User: The target is peptidoglycan L-alanyl-D-glutamate endopeptidase CwlK from Bacillus subtilis.

Target sequence: EWHSQNALQDMPVPSDLHPIVKQNADALKAAAANKGIDVVITEGFRSFKEQDELYKQGRTKKGNIVTYARGGESYHNYGLAIDFALQKKDGSIIWDMEYDGNQNGKSDWLEVVEIAKTLGFEWGGDWKRFKDYPHLEMIPN

Starting nanobody, numbered sequentially: DVQLVESGGGLVQAGGSLRLSCAASGFTLSDANTYWGRQAPGKGREWVSFILKYDDTIAYASSVKGRFTISRDNAKNTLYLQMNNLKPEDTALYYCAKGVRSENFDYMDSWGQGTQVTVSS

Predicted starting complex, target first:
């Protein structure tokens, strides 16, 4: 998730998810549902202040490190990213990349990622370093 | 400062009901993912129920579904857990929390001190 601020330096600093990103996140949920996969969006916009607090975990605060981005270094801070997870029929939310809930022999997680890519999202699991498997981001045109 | 304060726990007979409250300050409940978790003596923490901020999705752990109801009162900035038909296995310290649910709880931002629920047979 850590990225050069050069890509972000000219973007407006919002208080909410970009409308096009929200539209495509909702389309992702609908398209996944058509394949029998229930997707939930667990995070969208995150303020610079919230990002800085999250950055402290595993450094100056207890817990595991969950981000390498400071405030202003994450597309979440500009409303350009979402995190997703899978929801089972019993309502539970899972982060299991092996789960095949629609029983088609394919990972539900990876099918969601495939759909997300057709909608213009880039996936944090494709990053060379510091992979973030729930993370999807885009820069709308 | 973010603060979460639970109340409403107590001793109750099996089959009884309790309503837990979680008063939040320092943030608006509807702007955050919020959840109830619990920890029984000598056991790890487990999730009970949550509300997701993105679209207000609500879910329940299978052990409590149909018996427990999560809700929030935005005017009071308070999260609730209505617990009906309580069983001895529901005995635990109940926490409310702000953050993303995770099986290992590493993504939780903040949580309260908890309120004890003890269900006698």
């Amino acid at each position: 998730e850590w990225h050069s601020q050069n890509a972000l330096q000219d973007m407006p600093v919002p208080s909410d998810l970009h409308p096009i990103v929200k539209q495509n996140a909702d389309a992702l949920k609908a398209a996944a549902a058509n394949k029998g996969i229930d997707v939930v969006i667990t995070e969208g916009f995150r303020s610079f202040k919230e990002q800085d607090e999250l950055y402290k975990q595993g450094r100056t605060k207890k817990g595991n490190i969950v981000t390498y981005a400071r405030g202003g270094e994450s597309y979440h801070n500009y409303g350009l990213a979402i995190d997703f997870a899978l929801q089972k029929k019993d309502g539970s939310i899972i982060w299991d990349m092996e789960y095949d809930g629609n029983q088609n022999g394919k990972s539900d997680w990876l099918e969601v990622v495939e759909i997300a890519k057709t909608l213009g999202f880039e996936w944090g699991g494709d990053w060379k370093r510091f992979k973030d498997y729930p993370h999807l981001e885009m820069i709308p045109n | 400062d973010v603060q979460l304060v639970e109340s409403g726990g107590g001793l109750v007979q099996a089959g009884g009901s309790l309503r837990l409250s979680c008063a939040a300050s320092g943030f608006t409940l509807s702007d955050a993912n919020t959840y109830w978790g619990r920890q029984a003596p000598g056991k790890g923490r487990e999730w009970v129920s949550f509300i997701l901020k993105y679209d207000d999705t609500i879910a329940y752990a299978s052990s409590v579904k149909g018996r427990f109801t999560i809700s929030r009162d935005n005017a009071k900035n308070t999260l609730y857990l209505q617990m009906n038909n309580l069983k001895p296995e529901d005995t635990a310290l109940y926490y409310c929390a702000k953050g993303v649910r995770s099986e290992n709880f590493d993504y939780m931002d903040s949580w309260g001190q908890g309120t004890q629920v003890t269900v006698s047979s």

All structures and binding effects here come from computation rather than measurement.

Good or bad for binding: Y107D in the binder?

Advisor: Slightly good, by prediction. Tyr107 in CDR3 only grazes target Gln57. Asp107 hydrogen-bonds to that residue through its backbone, bonds to target Asn64 and rests against Val66. The short polar side chain seems to suit this loop, although binder Lys53 loses its salt bridge to target Glu43. The variant becomes the baseline.

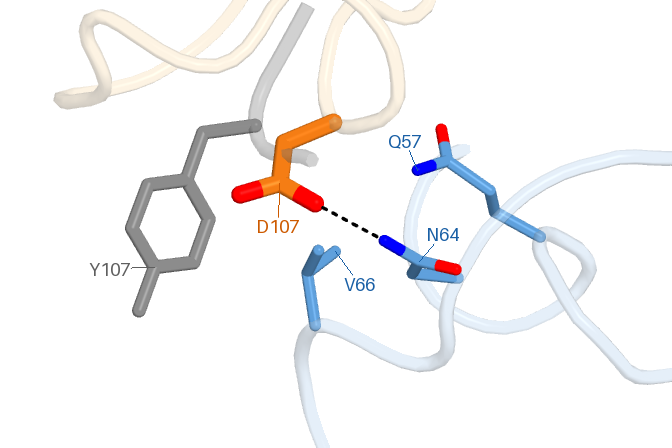
Y107D, with the old side chain gray, the new one orange, and target Gln57, Asn64 and Val66 blue. The close-ups each come from a single predicted structure, whose polar contacts are dashed; the text follows the consensus of the predictions, so the two can differ.

User: Does the D55Y/D107Y variant enhance binding to the target?

Advisor: No, predicted binding is essentially unaltered. In CDR2, Tyr55 exchanges a salt bridge to target Lys29 for hydrogen bonds to Asp26 and packing against Lys22, Asp26, Lys29 and Ile41. The pose shifts, and Tyr107 meets target Leu54, Gln57 and Lys61. Binder Tyr54 loses its bond to target Asp26, so gains and losses may cancel. The baseline stays.

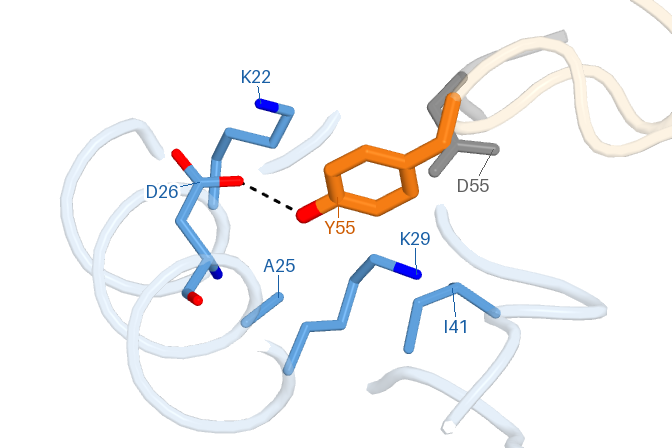
D55Y beside target Lys22, Ala25, Asp26, Lys29 and Ile41.

User: Evaluate the effect of E103A on affinity.

Advisor: No discernible effect is predicted. Glutamate and alanine at this CDR3 position both lie against target Trp95, suggesting that the contact needs neither charge nor length. The baseline keeps Glu103.

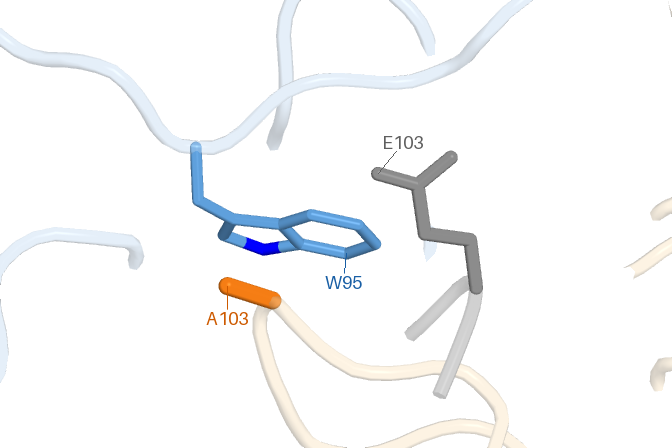
E103A near target Trp95, with the old binder laid onto the new pose.

User: Is binding diminished in the Y54V/D107G variant?

Advisor: Yes, greatly diminished in the prediction, and the pair is dropped. In the baseline, Tyr54 of CDR2 contacts target Lys22 and Ile41 and hydrogen-bonds to Asp26, while Asp107 bonds to target Asn64. Valine lacks the ring and hydroxyl, and glycine has no side chain. The variant has no reliable pose, so its contacts are unknown, and either substitution could be responsible.

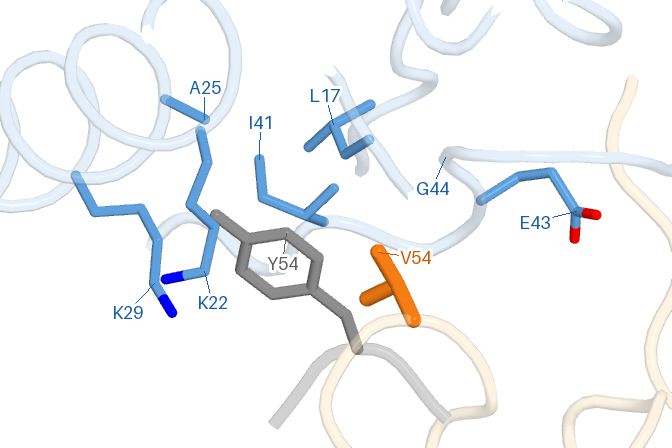
Y54V among target residues including Leu17, Lys22 and Ile41.

User: Could N33M/K53V weaken the interaction?

Advisor: Yes, it is expected to weaken it severely. Asn33 in CDR1 hydrogen-bonds to the backbone of target Thr42, a role methionine is poorly equipped for. Lys53 in CDR2 only brushes target Phe45, and valine removes its reach and charge. No trustworthy placement emerges, and the trial cannot separate the two effects. Neither substitution is kept.

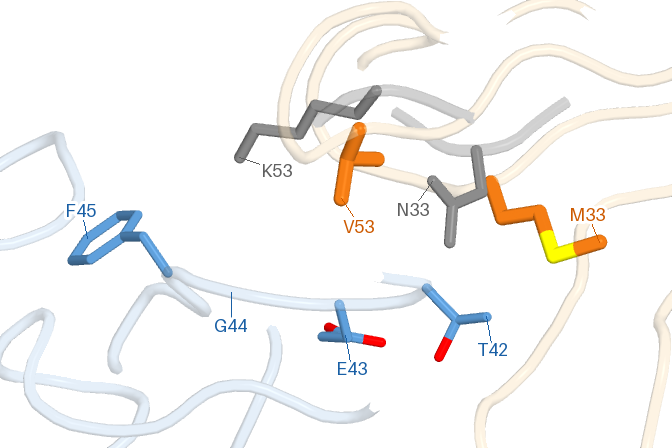
N33M/K53V beside target Thr42, Glu43, Gly44 and Phe45.

User: Claim: the R101L/D109S variant and the baseline bind about equally. True or false?

Advisor: False; the variant is predicted to bind better. In CDR3, Arg101 forms salt bridges with target Asp83 and Asp132. Leu101 gives up both, keeps contact with target Thr42 and adds Trp95. Position 109 skims target Gln57 before and after. Nonpolar packing may be worth more here than charges that must shed water to pair, but the substitutions are not tested separately. Both enter the baseline.

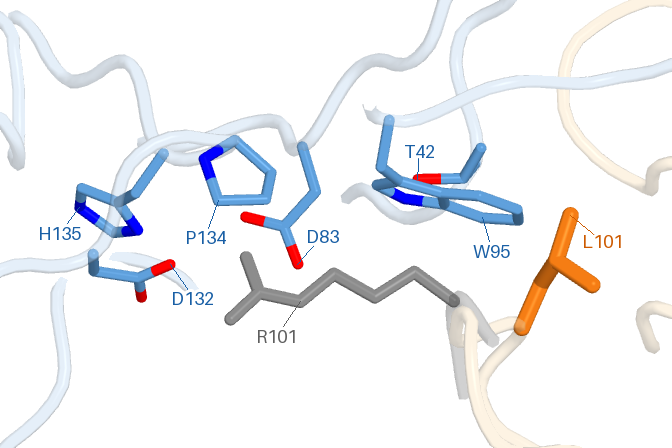
R101L among target residues including Thr42, Asp83, Trp95 and Asp132.

User: Good or bad for binding: Y54S?

Advisor: Very bad, according to the prediction. Tyr54 fits against target Leu17, Lys22, Ala25 and Ile41, with hydrogen bonds to Asp26 and the Lys22 backbone. Serine reaches only target Ile41, touching it and bonding to its backbone. Even new salt bridges from binder Lys53 to target Glu43 and Glu50 fail to compensate, which suggests that the ring's broad packing matters. Tyr54 stays.

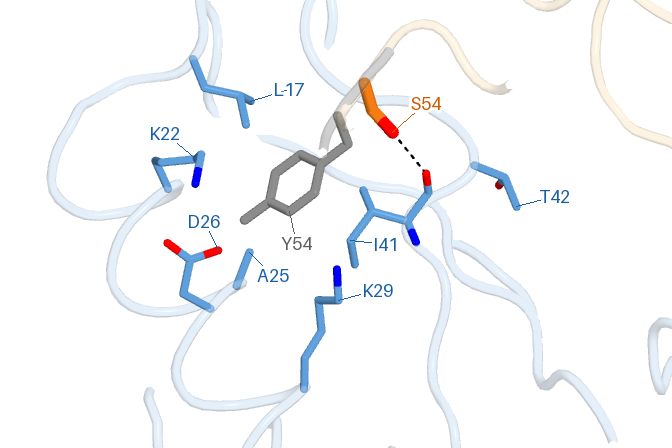
Y54S among target residues including Leu17, Lys22, Ala25, Asp26 and Ile41.

User: Does the D55E/E103A variant enhance binding?

Advisor: Yes, it slightly enhances modelled binding. The longer Glu55 pairs with target Lys22 instead of Lys29, despite approaching the like charge of Asp26. Ala103 still touches target Trp95. Binder Lys53 gains a salt bridge to target Glu50, and binder Asn33 switches from target Thr42 to Glu43. E103A alone is neutral on an earlier baseline, which points tentatively to D55E. Both are carried forward.

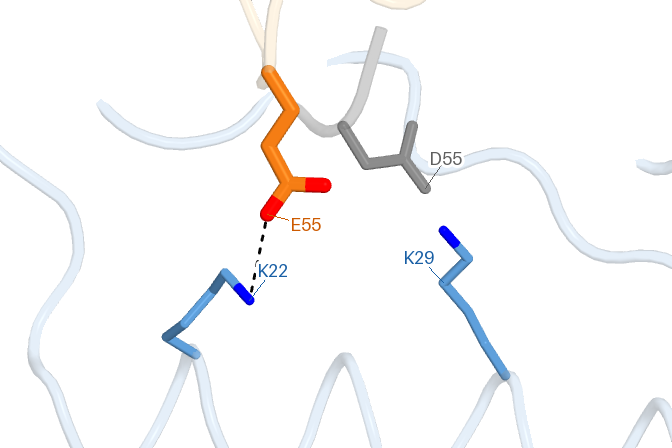
D55E with target Lys22 and Lys29.

User: Evaluate the effect of L29F/A32S on affinity.

Advisor: Computed affinity shows no discernible change. Neither CDR1 position contacts the target consistently, before or after, which probably explains why the added ring and hydroxyl are tolerated. The baseline is unchanged.

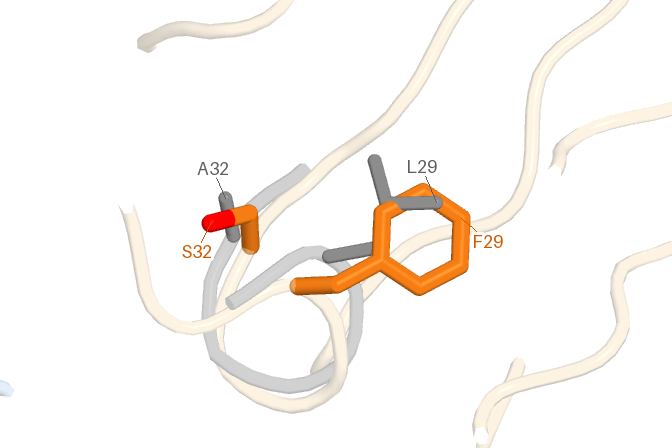
L29F/A32S, with no target residue close enough to be drawn.

User: Is binding diminished in the E55D/A103P variant?

Advisor: No, it is predicted to be undiminished. Asp55 returns to target Lys29, and Pro103 sits against target Trp95 as alanine does. Binder Lys53 loses its bridge to target Glu50, while binder Asn33 and Leu52 regain target Thr42 and Val40, respectively. The two arrangements appear comparable, so the baseline holds.

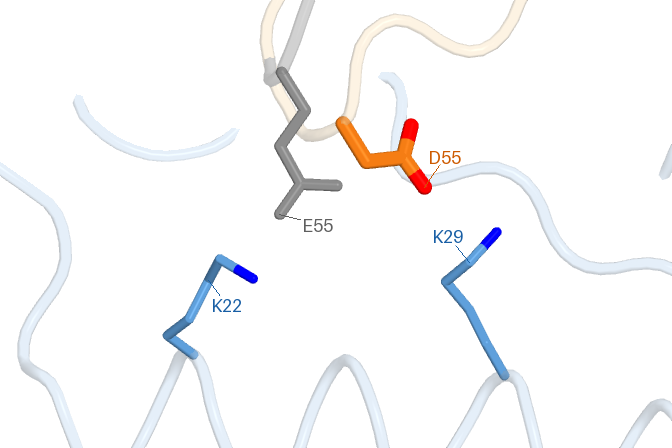
E55D with target Lys22 and Lys29.

User: Could D31R weaken the interaction?

Advisor: Yes, weakening is expected. Asp31 in CDR1 scarcely reaches target Glu50. Arginine might seem a natural partner for that acid, yet it makes only glancing contact with target Glu50 and Ser15. Meanwhile binder Lys53 loses its bridge to target Glu50, perhaps disturbed by the added positive charge. That bridge also disappears harmlessly in the previous trial, so the explanation is incomplete. Asp31 remains.

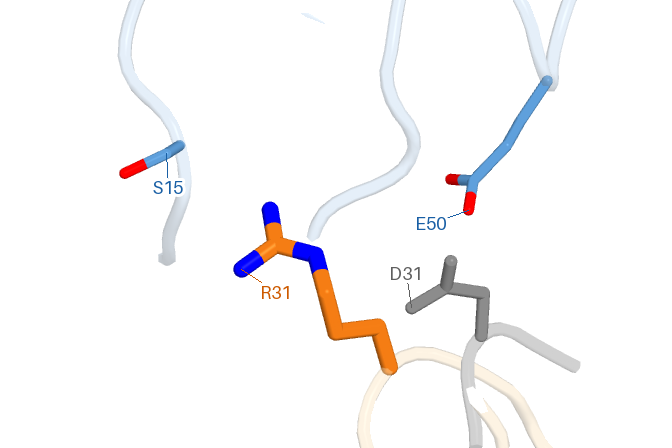
D31R near target Ser15 and Glu50.

User: Claim: the L52F variant and the baseline bind about equally. True or false?

Advisor: False; the variant binds worse in the prediction. Leu52 in CDR2 rests on target Thr42, while phenylalanine also reaches Val40 and Ile93. However, binder Leu101 loses target Thr42, and the bridge from binder Lys53 to target Glu50 breaks. The larger ring may gain its contacts at its neighbours' expense. Leu52 is retained.

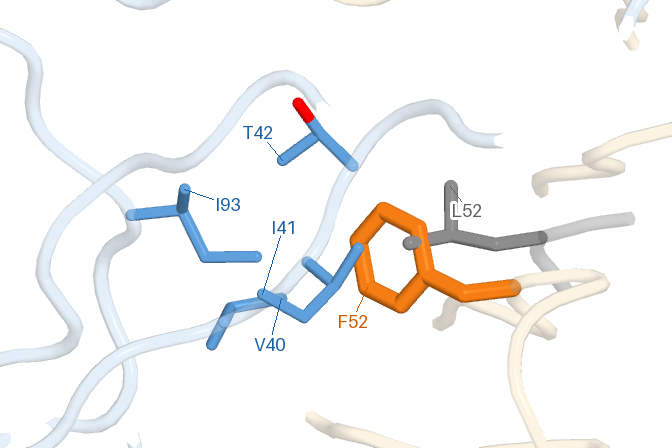
L52F against target Val40, Ile41, Thr42 and Ile93.

User: Good or bad for binding: D107Y?

Advisor: Neither good nor bad, as modelled. Tyrosine keeps the contact with target Val66 but loses the hydrogen bonds to Gln57 and Asn64. Binder Glu55 gains a salt bridge to target Lys29, possibly offsetting that loss. Aspartate's slight advantage in the first trial therefore seems to depend on the surrounding sequence. The baseline keeps Asp107.

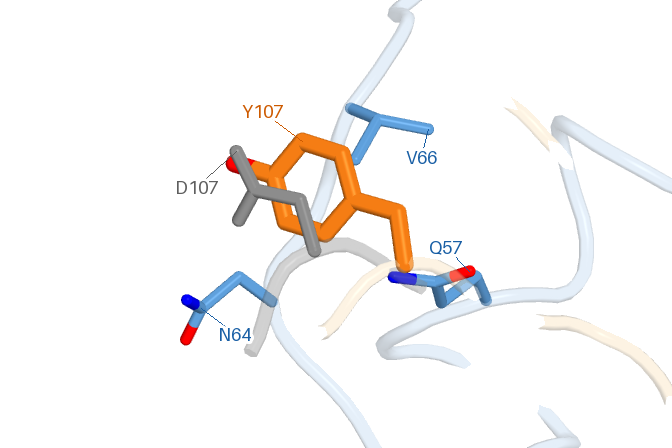
D107Y beside target Gln57, Asn64 and Val66.

User: Does the D56G variant enhance binding?

Advisor: Yes, a slight enhancement is predicted. This CDR2 position has no lasting target contact with either residue, so contacts do not explain the result. Glycine might ease the loop's conformation or relieve charge crowding beside binder Glu55, but both ideas are conjecture. Gly56 joins the baseline.

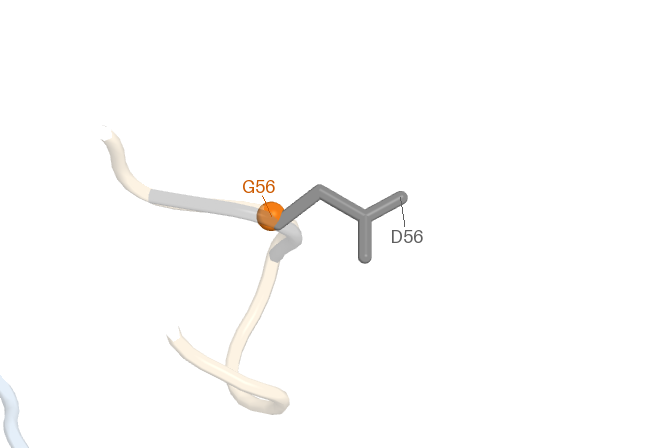
D56G, with no target residue near enough to be drawn.

User: Evaluate the effect of V100M on affinity.

Advisor: There is no discernible effect on predicted affinity. Val100 in CDR3 nestles against target Leu54 and Val66. Methionine extends toward target Arg46 and Asp83 as well, but touches all four only lightly. Its greater reach seems to offer nothing over compact packing, and Val100 stays.

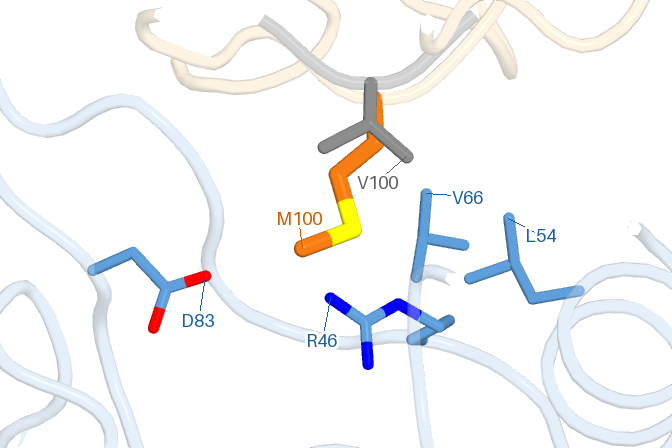
V100M among target Arg46, Leu54, Val66 and Asp83.

User: Is binding diminished in the E55D/D107Y variant?

Advisor: Yes, computed binding is slightly diminished. Asp55 pairs with target Lys29 rather than Lys22, and Tyr107 lies against target Asn64 and Val66 without aspartate's hydrogen bonds. Binder Trp47, Leu52 and Lys53 also lose target Ile93, Thr42 and Glu50, respectively. Each substitution appears in an earlier neutral trial, so small costs may be accumulating. The pair is set aside.

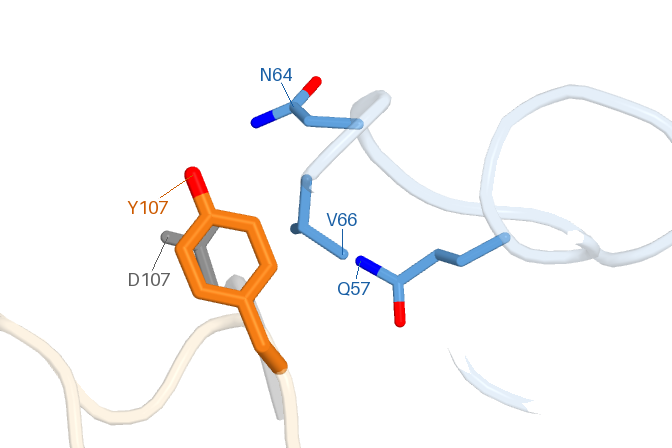
D107Y with target Gln57, Asn64 and Val66.

User: Could L101I/S109D weaken the interaction?

Advisor: Yes, the prediction is a weaker interaction. Ile101 touches target Thr42 and Trp95 just as leucine does, and Asp109 gains packing and a backbone hydrogen bond with target Gln57. Farther away, binder Tyr54 loses target Leu17. Isoleucine's branching or the restored negative charge might be unfavorable, but the local contacts reveal no clear cause. Leu101 and Ser109 remain.

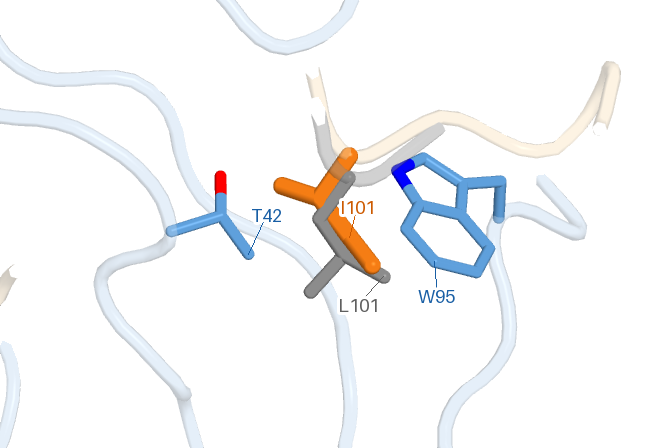
L101I beside target Thr42 and Trp95.

User: Claim: the Y54Q/A103V variant and the baseline bind about equally. True or false?

Advisor: False; the variant is expected to bind far worse. Tyr54 spans target Leu17, Ile41 and Gly44, whereas glutamine retains only Ile41. Val103 preserves the contact with target Trp95. Given the Y54S result and the tolerance seen at position 103, the missing ring is the likelier cause, although this trial does not isolate it. The baseline stands.

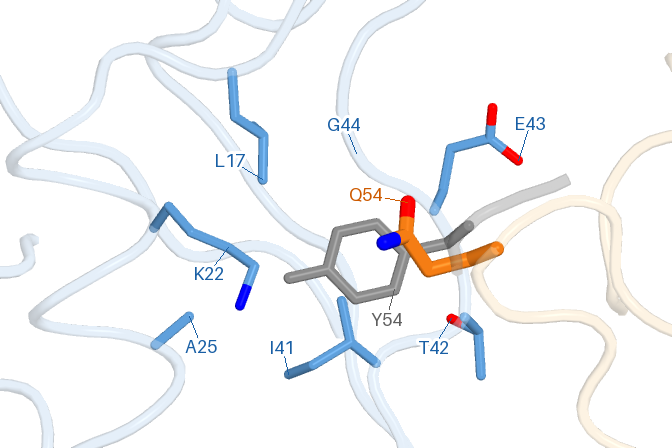
Y54Q among target residues including Leu17, Ile41 and Gly44.

User: Good or bad for binding: N33Q/M108N?

Advisor: Bad, by prediction. Gln33 preserves the hydrogen bond to target Glu43. In CDR3, Met108 hardly meets target Gln57, while Asn108 bonds to it through the backbone and contacts target Val66. Binder Asp107 loses those same contacts and engages target Asn64 further, and binder Leu101 loses target Thr42. The loop may settle less favorably, though neither substitution can be singled out. Neither is adopted.

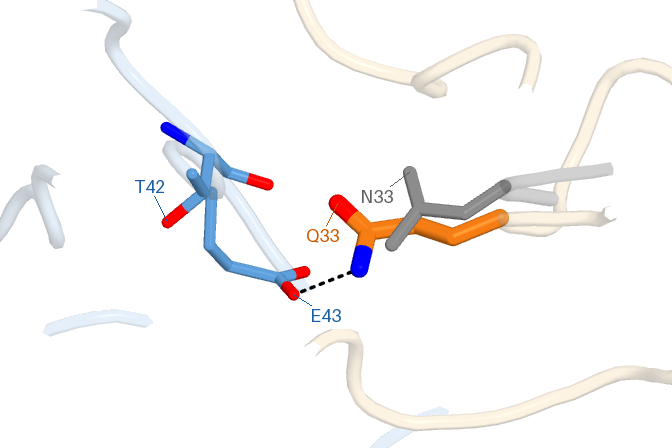
N33Q beside target Thr42 and Glu43.

User: Which design is best overall?

Advisor: The one carrying D55E/D56G/R101L/E103A/Y107D/D109S. It is predicted to bind far better than the starting nanobody, and its interface is modelled with confidence.

Final sequence: DVQLVESGGGLVQAGGSLRLSCAASGFTLSDANTYWGRQAPGKGREWVSFILKYEGTIAYASSVKGRFTISRDNAKNTLYLQMNNLKPEDTALYYCAKGVLSANFDDMSSWGQGTQVTVSS

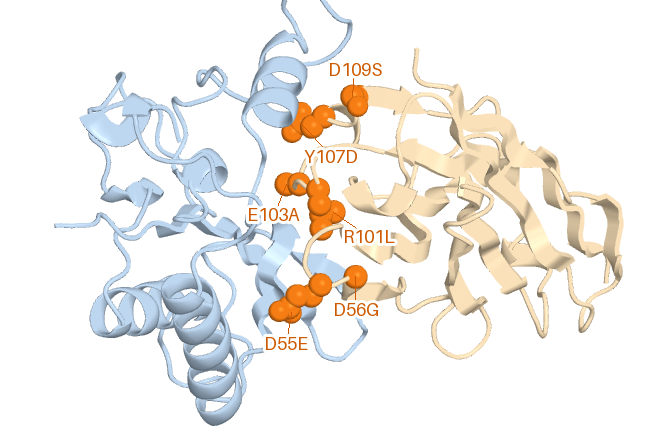
The whole final complex, with the target pale blue, the binder pale orange and side chains that differ from the start as orange spheres.

User: What does this target want from a binder?

Advisor: Most clearly, the predictions favor tyrosine at binder position 54, covering target Leu17, Ile41 and Gly44. Every variant replacing it fares far worse. They also favor moderately sized nonpolar side chains: Leu52 on target Thr42, Val100 on target Leu54 and Val66, and Leu101, accompanied by Ser109, on target Thr42 and Trp95. The binder's framework adds Trp47 and Phe50 against target Ile93, though neither is varied.

Among the modelled polar contacts, Asn33 bonds to target Glu43, Lys53 pairs with target Glu50, and Glu55 pairs with target Lys22. Asp107 engages target Gln57, Asn64 and Val66, with a small advantage that depends on context. Glycine is slightly preferred to aspartate at binder position 56, and alanine suffices at 103.

The predictions argue against removing the ring at 54, enlarging 52 to phenylalanine or placing arginine at 31, and against the pairs N33M/K53V, N33Q/M108N and L101I/S109D. They favor preserving the fit of the whole interface, since extra contacts at one position often come with losses at another.